A minibinder and its mutants against a cyanobacterial calcium-binding protein

The starting design is a 64-residue minibinder that lays two helices against its target, a calcium-binding protein from Cyanophyceae.

Target sequence: MSPIEQDEVREQRITMEIVVDAYTAEEQALGWYYYLERTLQFPFMATYMMQRRGAAEKEAKPVKVIAMADEEECEHEMFVEVEWDGDVLPIPLEELTFTSGDSQQSEEMAAKTQEAIEDWHYWVHQGNTF

Starting design: SSEAEKEIEEALKAALAGIKQVRARRAEVKANAGENPELAKKELAQLRDLFRYLVQSFLNVLFQ

Predicted starting complex, target first:
């Protein structure tokens, strides 16, 4: 599937499933929260890309994502919970990428998780806000 | 050095504790919102900003 065809399919999914009948920013955020919560296949591995102040390149750090954060924390962006030293840490989903090759997910589960993450990145990249 | 590593660990623990405290305070504000809904709305907005700040603070320390 070409990048243009992928974008068209993604736009249709966003319009017809994710923010269908959402007329306010709050309704759109709830639509996204619900879609992500039901579509992301927890737990999954992701990569956090961090650029140190003064560094030429971003650093990639693996994280294990186990859930969505609380719905009320996702009013303006989407947070996920990642494991940290026996505890959990909320991280903005827009800063994570799906780590392919995680042996804990089937190919079908991985595809659903990657698609949902890419849908969110696409939405944010289009300049959408809540 | 071991001293520097301990300082980083303490900063990370402090930021994480702060995130938990923001979550706890948010629940408290919501439980008492009926007494002054406009104040609750303002406090919830401030807690949302603090939450985002603490998360970013944690990530900056972790990955520096």
């Amino acid at each position: 599937m070409s990048p243009i065809e992928q974008d068209e399919v993604r736009e249709q999914r966003i319009t017809m499933e994710i923010v269908v009948d959402a007329y306010t920013a709050e309704e759109q955020a709830l639509g996204w929260y619900y879609y992500l919560e039901r579509t992301l296949q927890f737990p999954f591995m992701a990569t956090y890309m961090m650029q140190r102040r003064g560094a030429a390149e971003k650093e990639a750090k693996p994280v294990k994502v186990i859930a969505m954060a609380d719905e009320e924390e996702c009013e303006h962006e989407m947070f996920v919970e990642v494991e940290w030293d026996g505890d959990v840490l909320p991280i903005p989903l827009e800063e994570l990428t799906f780590t392919s090759g995680d042996s804990q997910q089937s190919e079908e589960m991985a595809a659903k998780t990657q698609e949902a993450i890419e849908d969110w990145h696409y939405w944010v990249h289009q300049g959408n806000t809540f | 050095s071991s001293e520097a590593e301990k300082e980083i660990e303490e900063a990370l623990k402090a930021a994480l504790a702060g995130i938990k405290q923001v979550r706890a305070r948010r629940a408290e504000v919501k439980a008492n919102a009926g007494e002054n809904p406009e104040l609750a709305k303002k406090e919830l907005a401030q807690l949302r900003d603090l939450f985002r700040y603490l998360v970013q603070s944690f990530l900056n320390v972790l990955f520096q």

On the binder's first helix, Leu12, Leu16 and Ile19 rest against the target's Trp84, Asp87 and Pro90, while Lys20, Arg23, Arg26 and Lys30 pair with acidic target side chains. On the second helix, Phe51, Val55, Phe58, Leu59, Leu62 and Phe63 cover a largely hydrophobic surface on the target's strands.

All structures and outcomes here are computed, so each verdict rests on a predicted interface rather than on an experiment. Every replacement is made in the binder and judged against the working design, the best one so far.

1. Q: Compared with the working design, does the mutant with lysine in place of Arg23 bind the target better? A: No, predicted binding declines. Arginine forms salt bridges with the target's Glu73 and Glu81. Lysine keeps Glu73 but pairs with Asp70 instead of Glu81. Since the charge is unchanged, the likely difference is arginine's longer reach and broad guanidinium group, which can span the original pair. Arg23 stays.

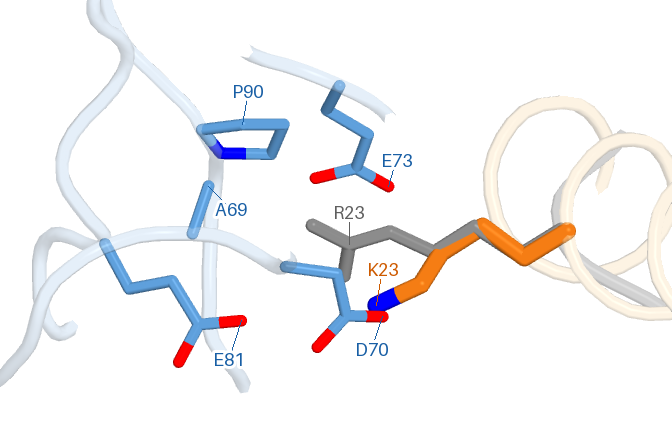
Lysine (orange) in place of the binder's Arg23 (gray), with target residues including Asp70, Glu73 and Glu81 in blue. The close-ups each come from a single predicted structure, whose polar contacts are dashed; some don't hold up in repeat predictions, and the text doesn't count them.

2. Q: Does valine in place of Arg23 improve complementarity at the interface? A: No, modelled binding worsens greatly. Short, uncharged valine loses both salt bridges and only grazes the target's Glu73. Other contacts shift, with the binder's Lys30 trading target Glu72 for Glu75 and its Arg52 picking up target Glu95, but these apparently cannot make up the loss. The mutant is set aside.

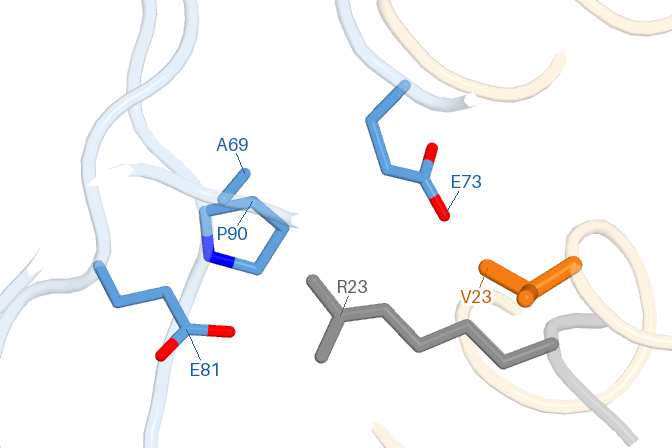
Valine in place of Arg23, with the target's Glu73, Glu81 and Pro90.

3. Q: With methionine in place of Arg23, does the binder still hold on as well as before? A: No, it is predicted to hold on far less well. The mutant cannot be placed reliably on the target, so its contacts are unknown. Methionine is long but cannot form arginine's salt bridges to target Glu73 and Glu81, which suggests that length without charge is not enough. Arginine is kept.

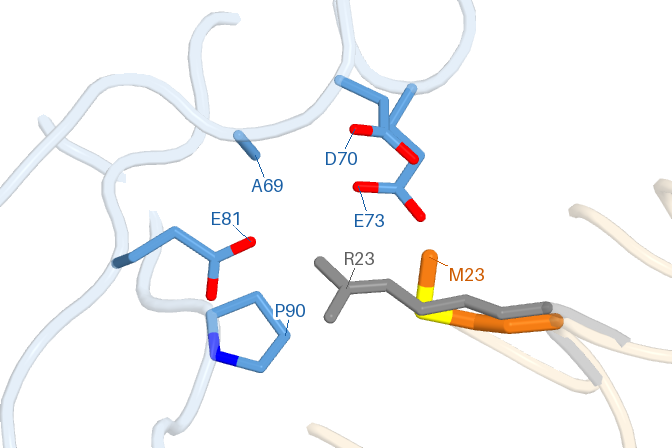
Methionine in place of Arg23, overlaid on the working design's pose, with the target's Asp70, Glu73 and Glu81.

4. Q: Does tryptophan in place of Gln64 do anything to binding at all? A: Not really, the prediction is neutral. At the binder's tip, glutamine only brushes the target's Arg52, and tryptophan does little more against the target's Arg52 and Arg53. A large ring probably adds little when it finds nowhere to settle. Gln64 remains.

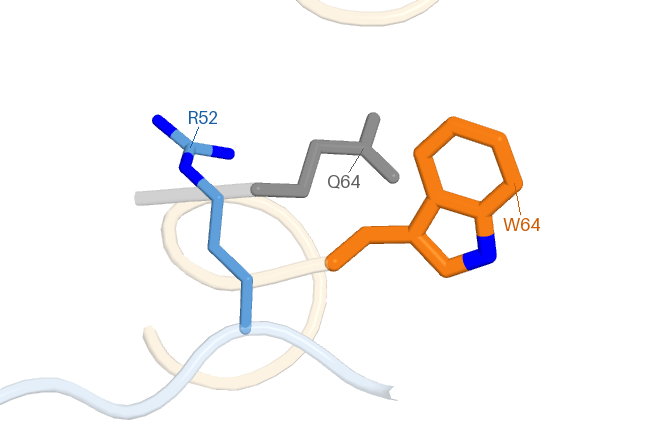
Tryptophan in place of Gln64, with the target's Arg52.

5. Q: Set beside the working design, does the version with glutamate in place of Lys30 bind better? A: No, computed binding is on a par. Lysine lies against the target's Glu72 and forms a salt bridge with it, whereas glutamate puts two negative charges close together. Tolerance of this reversal suggests that the pair contributes little, perhaps because water screens it. Lys30 is retained.

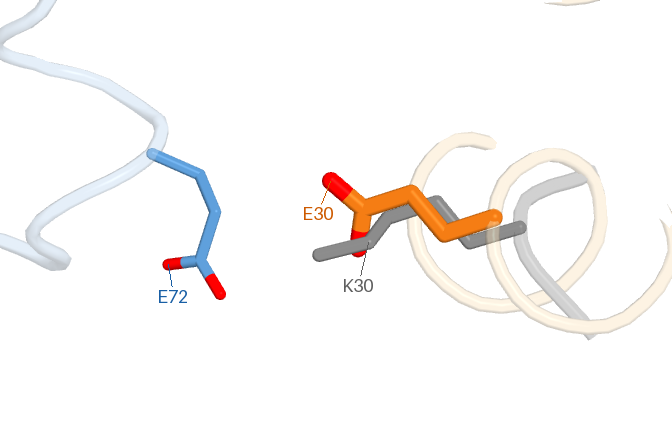
Glutamate in place of Lys30, with the target's Glu72.

6. Q: Does methionine in place of Val55 make the two surfaces fit better? A: No, predicted binding is much worse. Valine sits against the target's Pro90, while methionine makes only glancing contact with Pro90 and Phe79. The site seems to suit a compact side chain, and the longer one ends up packing less well. Val55 stays.

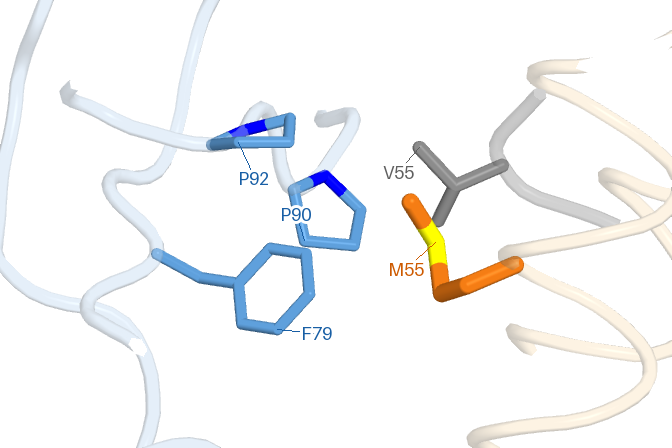
Methionine in place of Val55, with the target's Phe79, Pro90 and Pro92.

7. Q: Does the mutant with phenylalanine in place of Leu59 keep its grip on the target? A: No, its modelled grip is far weaker. Leucine nestles against the target's Tyr48 and Ile91. Phenylalanine touches both and adds Leu89, so the contacts alone do not explain the drop. The flat, rigid ring may fit less comfortably than branched leucine, which is kept.

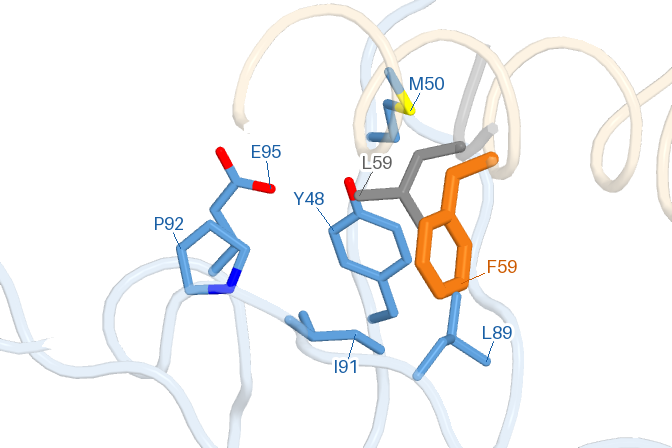
Phenylalanine in place of Leu59, with the target's Tyr48, Leu89 and Ile91.

8. Q: Does methionine in place of Phe58 have any effect on binding? A: Not really, it is computed to be neutral. Phenylalanine meets the target's Trp84 and Leu89, and methionine keeps only Leu89. The salt bridge from binder Lys20 to target Asp87 also disappears. A flexible hydrophobic chain appears to be an adequate substitute here, but with no gain, Phe58 remains.

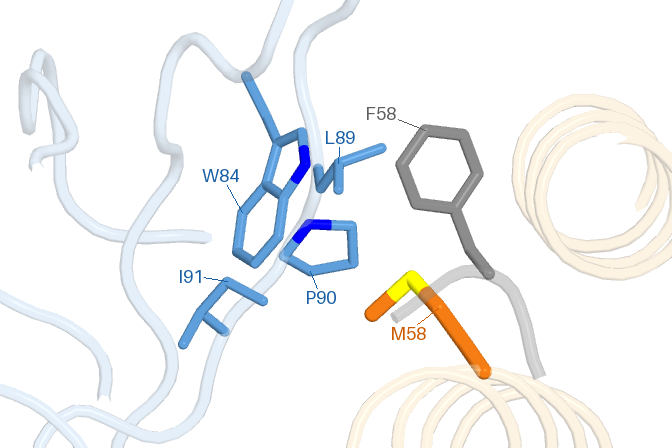
Methionine in place of Phe58, with the target's Trp84, Leu89 and Ile91.

9. Q: Relative to the working design, is binding improved by histidine in place of Arg52? A: No, predicted binding is about level. The binder gives up a salt bridge with target Glu77, and the histidine ring leans on target Phe79 instead. Binder Leu62 also loses touch with target Trp84. The new packing may offset these losses, or they may matter little. The working design keeps Arg52.

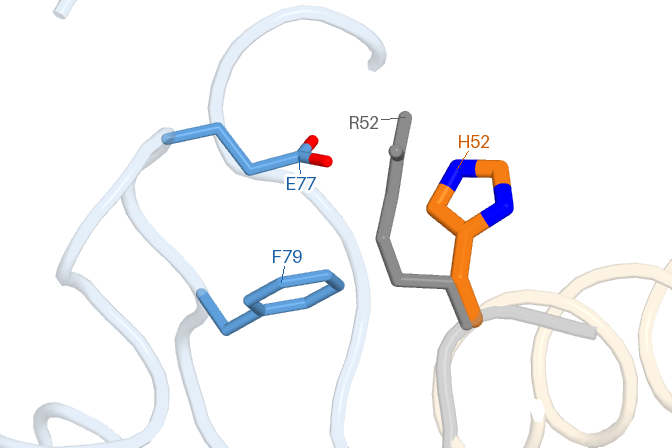
Histidine in place of the binder's Arg52, with the target's Glu77 and Phe79.

10. Q: Does glutamine in place of Phe63 improve complementarity with the target? A: Yes, predicted binding improves. Phenylalanine lies against the target's Tyr48, Met50 and Lys61. Glutamine instead hydrogen-bonds to Tyr48 and to the backbone of Met49 and Gln51, and it also rests on Gln51. Elsewhere, binder Leu62 gains contact with target Tyr48, while binder Val55 leaves target Pro90. An amide can both donate and accept hydrogen bonds, so it plausibly satisfies polar groups at the end of this strand that a phenyl ring cannot. Gln63 joins the working design.

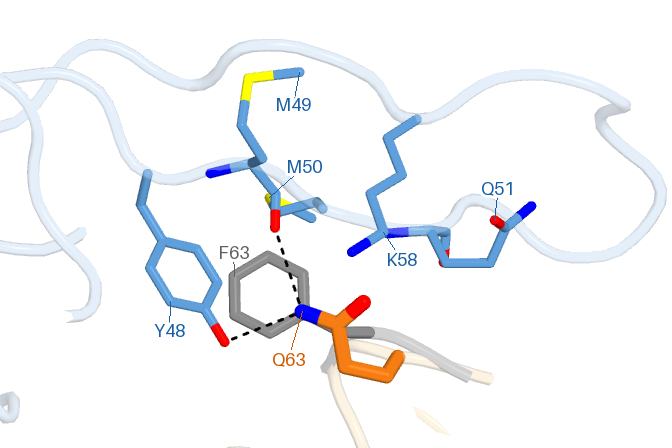
Glutamine in place of Phe63, with the earlier binder overlaid on the new pose beside the target's Tyr48, Met49, Met50 and Gln51.

11. Q: With lysine in place of Arg48, does the binder hold the target as well as before? A: Yes, just as well in the prediction. In the current working design, Arg48 forms a salt bridge with target Glu75. Lysine preserves that bridge and lies along the same glutamate, so the two positive side chains seem interchangeable here. The replacement is not carried forward.

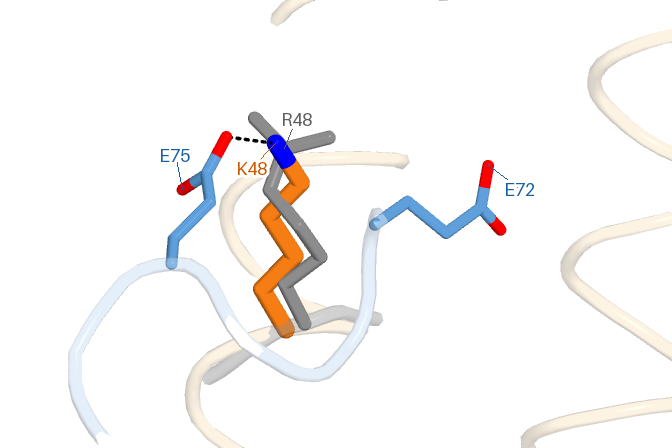
Lysine in place of Arg48, with the target's Glu72 and Glu75.

12. Q: Does phenylalanine in place of Val55 change binding at all? A: Yes, it weakens modelled binding. Valine now sits against the target's Phe79 and Pro92, whereas phenylalanine meets Phe79, Pro90 and Ile91. Binder Leu12 gains contact with target Leu89, but the bridge from binder Lys20 to target Asp87 breaks, and the backbone of target Gln51 bonds to binder Leu62 instead of Gln63. The extra bulk may shift how the binder sits, again pointing to a site for a small residue. Valine is kept.

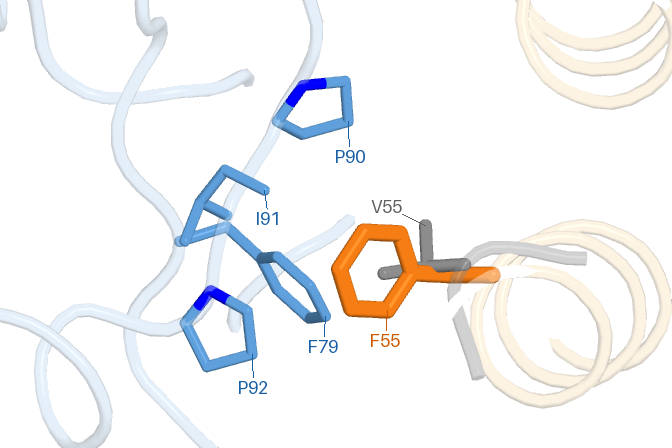
Phenylalanine in place of Val55, with the target's Phe79, Pro90, Ile91 and Pro92.

13. Q: Against the working design that carries Gln63, does phenylalanine in place of Leu59 give better binding? A: No, predicted binding declines steeply. Leucine here contacts the target's Tyr48 and Pro92, and phenylalanine keeps both while adding Ile91. As in mutant 7, no lost contact accounts for the result. The same outcome in both backgrounds suggests a mismatch of shape. Leu59 stays.

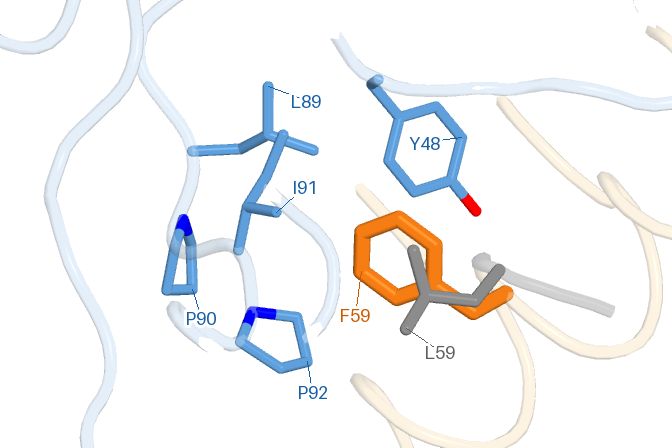
Phenylalanine in place of Leu59, with the target's Tyr48, Ile91 and Pro92.

14. Q: Does tryptophan in place of Leu59 improve the fit at the interface? A: No, computed binding worsens. Where leucine touches target Tyr48 and Pro92, tryptophan reaches Tyr48, Val82, Trp84, Leu89 and Ile91 and hydrogen-bonds to the backbone of Pro90. The binder's Val55, Leu62 and Gln64 gain contacts too, but its Gln63 loses the bond to the backbone of target Gln51. The added interactions may partly repay the cost of fitting in a ring, which would explain a milder decline than with phenylalanine. Leucine is retained.

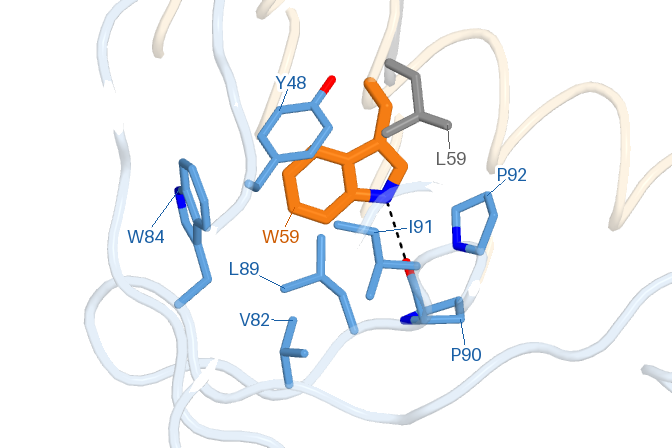
Tryptophan in place of Leu59, with the target's Tyr48, Val82, Trp84, Leu89, Pro90 and Ile91.

15. Q: Does the mutant with leucine in place of Arg48 still hold onto the target as well? A: Yes, and it is predicted to hold on even better. The salt bridge to target Glu75 gives way to packing against Glu73, Glu75 and His76. Binder Val55 also regains target Pro90, and binder Leu62 reaches target Met50. Even acidic residues have nonpolar stems, and covering these and the histidine ring may be worth more than the bridge that arginine or lysine offers. Leu48 enters the working design.

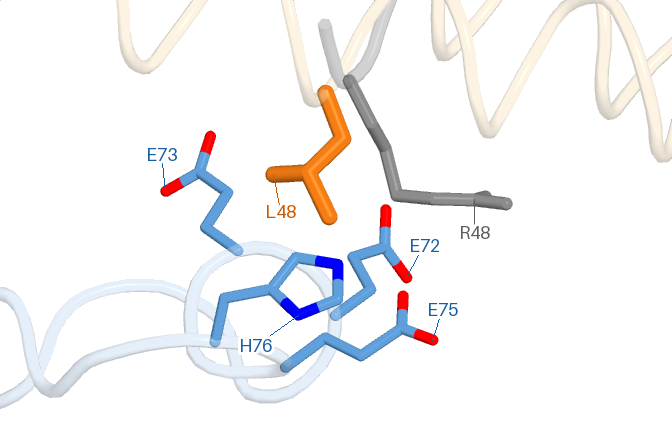
Leucine in place of Arg48, with the target's Glu73, Glu75 and His76.

16. Q: Does asparagine in place of Leu54 do anything to binding? A: Yes, it strengthens predicted binding. Neither residue makes lasting contact with the target, so direct contacts do not explain the gain. Elsewhere, binder Leu12 and Leu16 settle onto target Leu89, and the backbones of binder Leu62 and target Gln51 form a hydrogen bond. Binder Lys20 loses its bridge to target Asp87, and binder Arg23 and Val55 come away from target Pro90. The replacement may act indirectly, by adjusting how the helices sit. Asn54 is carried forward.

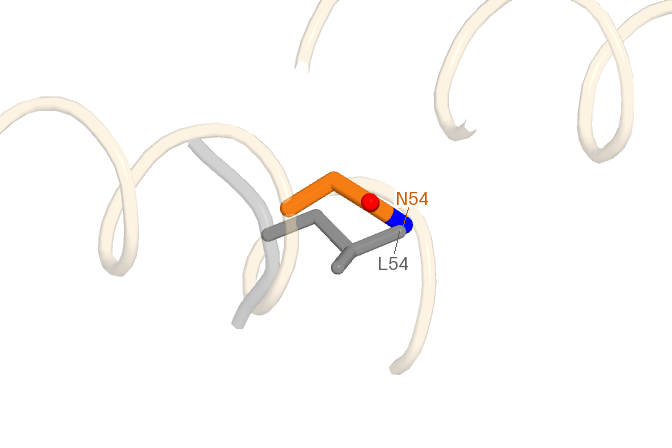
Asparagine in place of Leu54, with no target residue near enough to be drawn.

17. Q: Compared with the working design, does the version with histidine in place of Lys30 bind more strongly? A: No, modelled binding is much the same. Histidine still lies against target Glu72, with a hydrogen bond taking over from the salt bridge. Together with mutant 5, this suggests that the position does not need a positive charge. Lys30 remains.

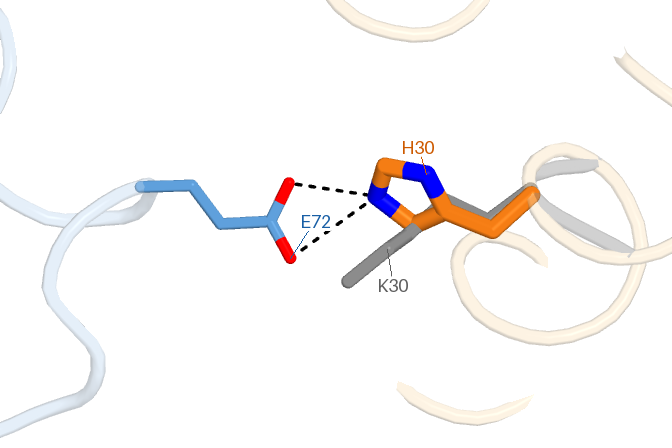
Histidine in place of Lys30, with the target's Glu72.

18. Q: Does glutamine in place of Glu3 make the interface more complementary? A: No, predicted binding is essentially unchanged. Near the start of the first helix, neither side chain has a steady partner on the target. The lost negative charge is probably too far from the target's acidic patch to matter. Glu3 is kept.

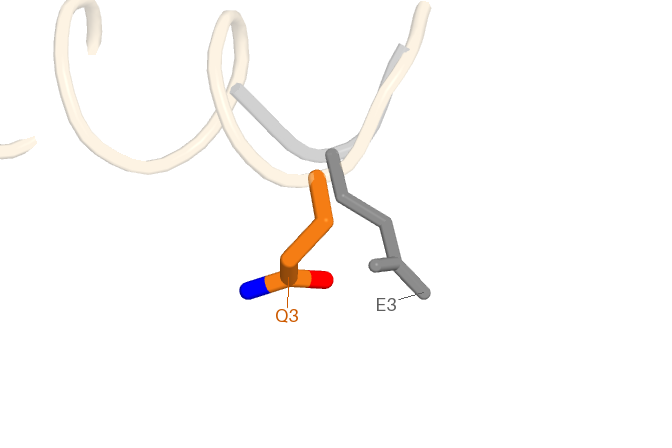
Glutamine in place of Glu3, with no target residue close enough to appear.

19. Q: With histidine in place of Leu62, does the binder keep as good a hold? A: No, it is expected to hold on less well. Leucine fits against the target's Tyr48, Met50 and Trp84, and its backbone bonds to that of Gln51. Histidine keeps only Met50. The binder's neighbouring Gln63 and Gln64 also lose hydrogen bonds to the target backbone, at Met49 and Gln51 respectively. Despite some new packing, such as binder Leu59 on target Trp84, a polar ring in this hydrophobic spot seems to unsettle the end of the helix. Leu62 stays.

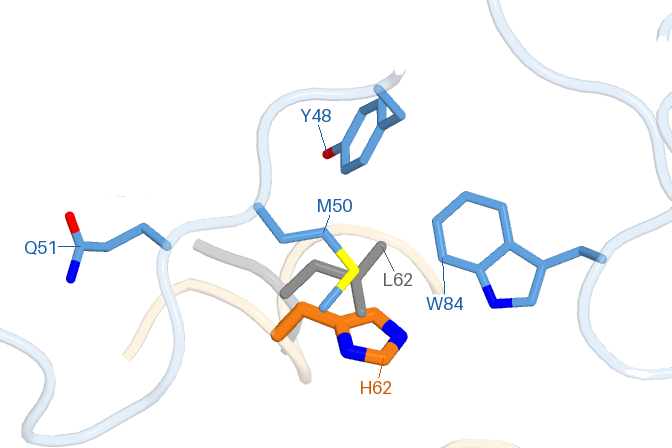
Histidine in place of Leu62, with the target's Tyr48, Met50, Gln51 and Trp84.

The best design of the series is mutant 16, which carries leucine in place of Arg48, asparagine in place of Leu54 and glutamine in place of Phe63. It is predicted to bind far better than the starting design, and its interface is modelled with confidence.

Final design: SSEAEKEIEEALKAALAGIKQVRARRAEVKANAGENPELAKKELAQLLDLFRYNVQSFLNVLQQ

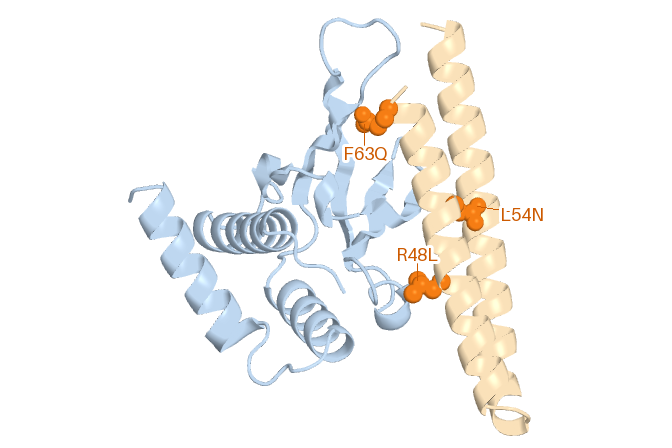
The whole final complex, with the target in pale blue, the binder in pale orange and the side chains that differ from the start as orange spheres.

On the binder's first helix, the predictions favor arginine at position 23, bridging the target's Glu73 and Glu81. Lysine falls short there, and valine and methionine fall much further. Binder Arg26 engages the same acidic patch, though no mutant tests it, while position 30 tolerates neutral histidine and even glutamate. The binder's Leu12, Leu16 and Ile19, with Phe51 on the second helix, cover the target around Leu89 and Pro90 and are likewise untested.

On the second helix, the predictions favor hydrophobic side chains of modest size: leucine at 48 against target Glu73, Glu75 and His76, valine at 55 against target Phe79 and Pro92, and leucines at 59 and 62 around target Tyr48. Position 58 accepts phenylalanine or methionine. Polar residues are preferred at 63, where glutamine hydrogen-bonds to the target's Tyr48 and nearby backbone, and at 54, where asparagine appears to help indirectly. The replacements to avoid are those that remove Arg23, enlarge Val55, put an aromatic ring at 59 or bring histidine to 62, even when they add contacts with the target.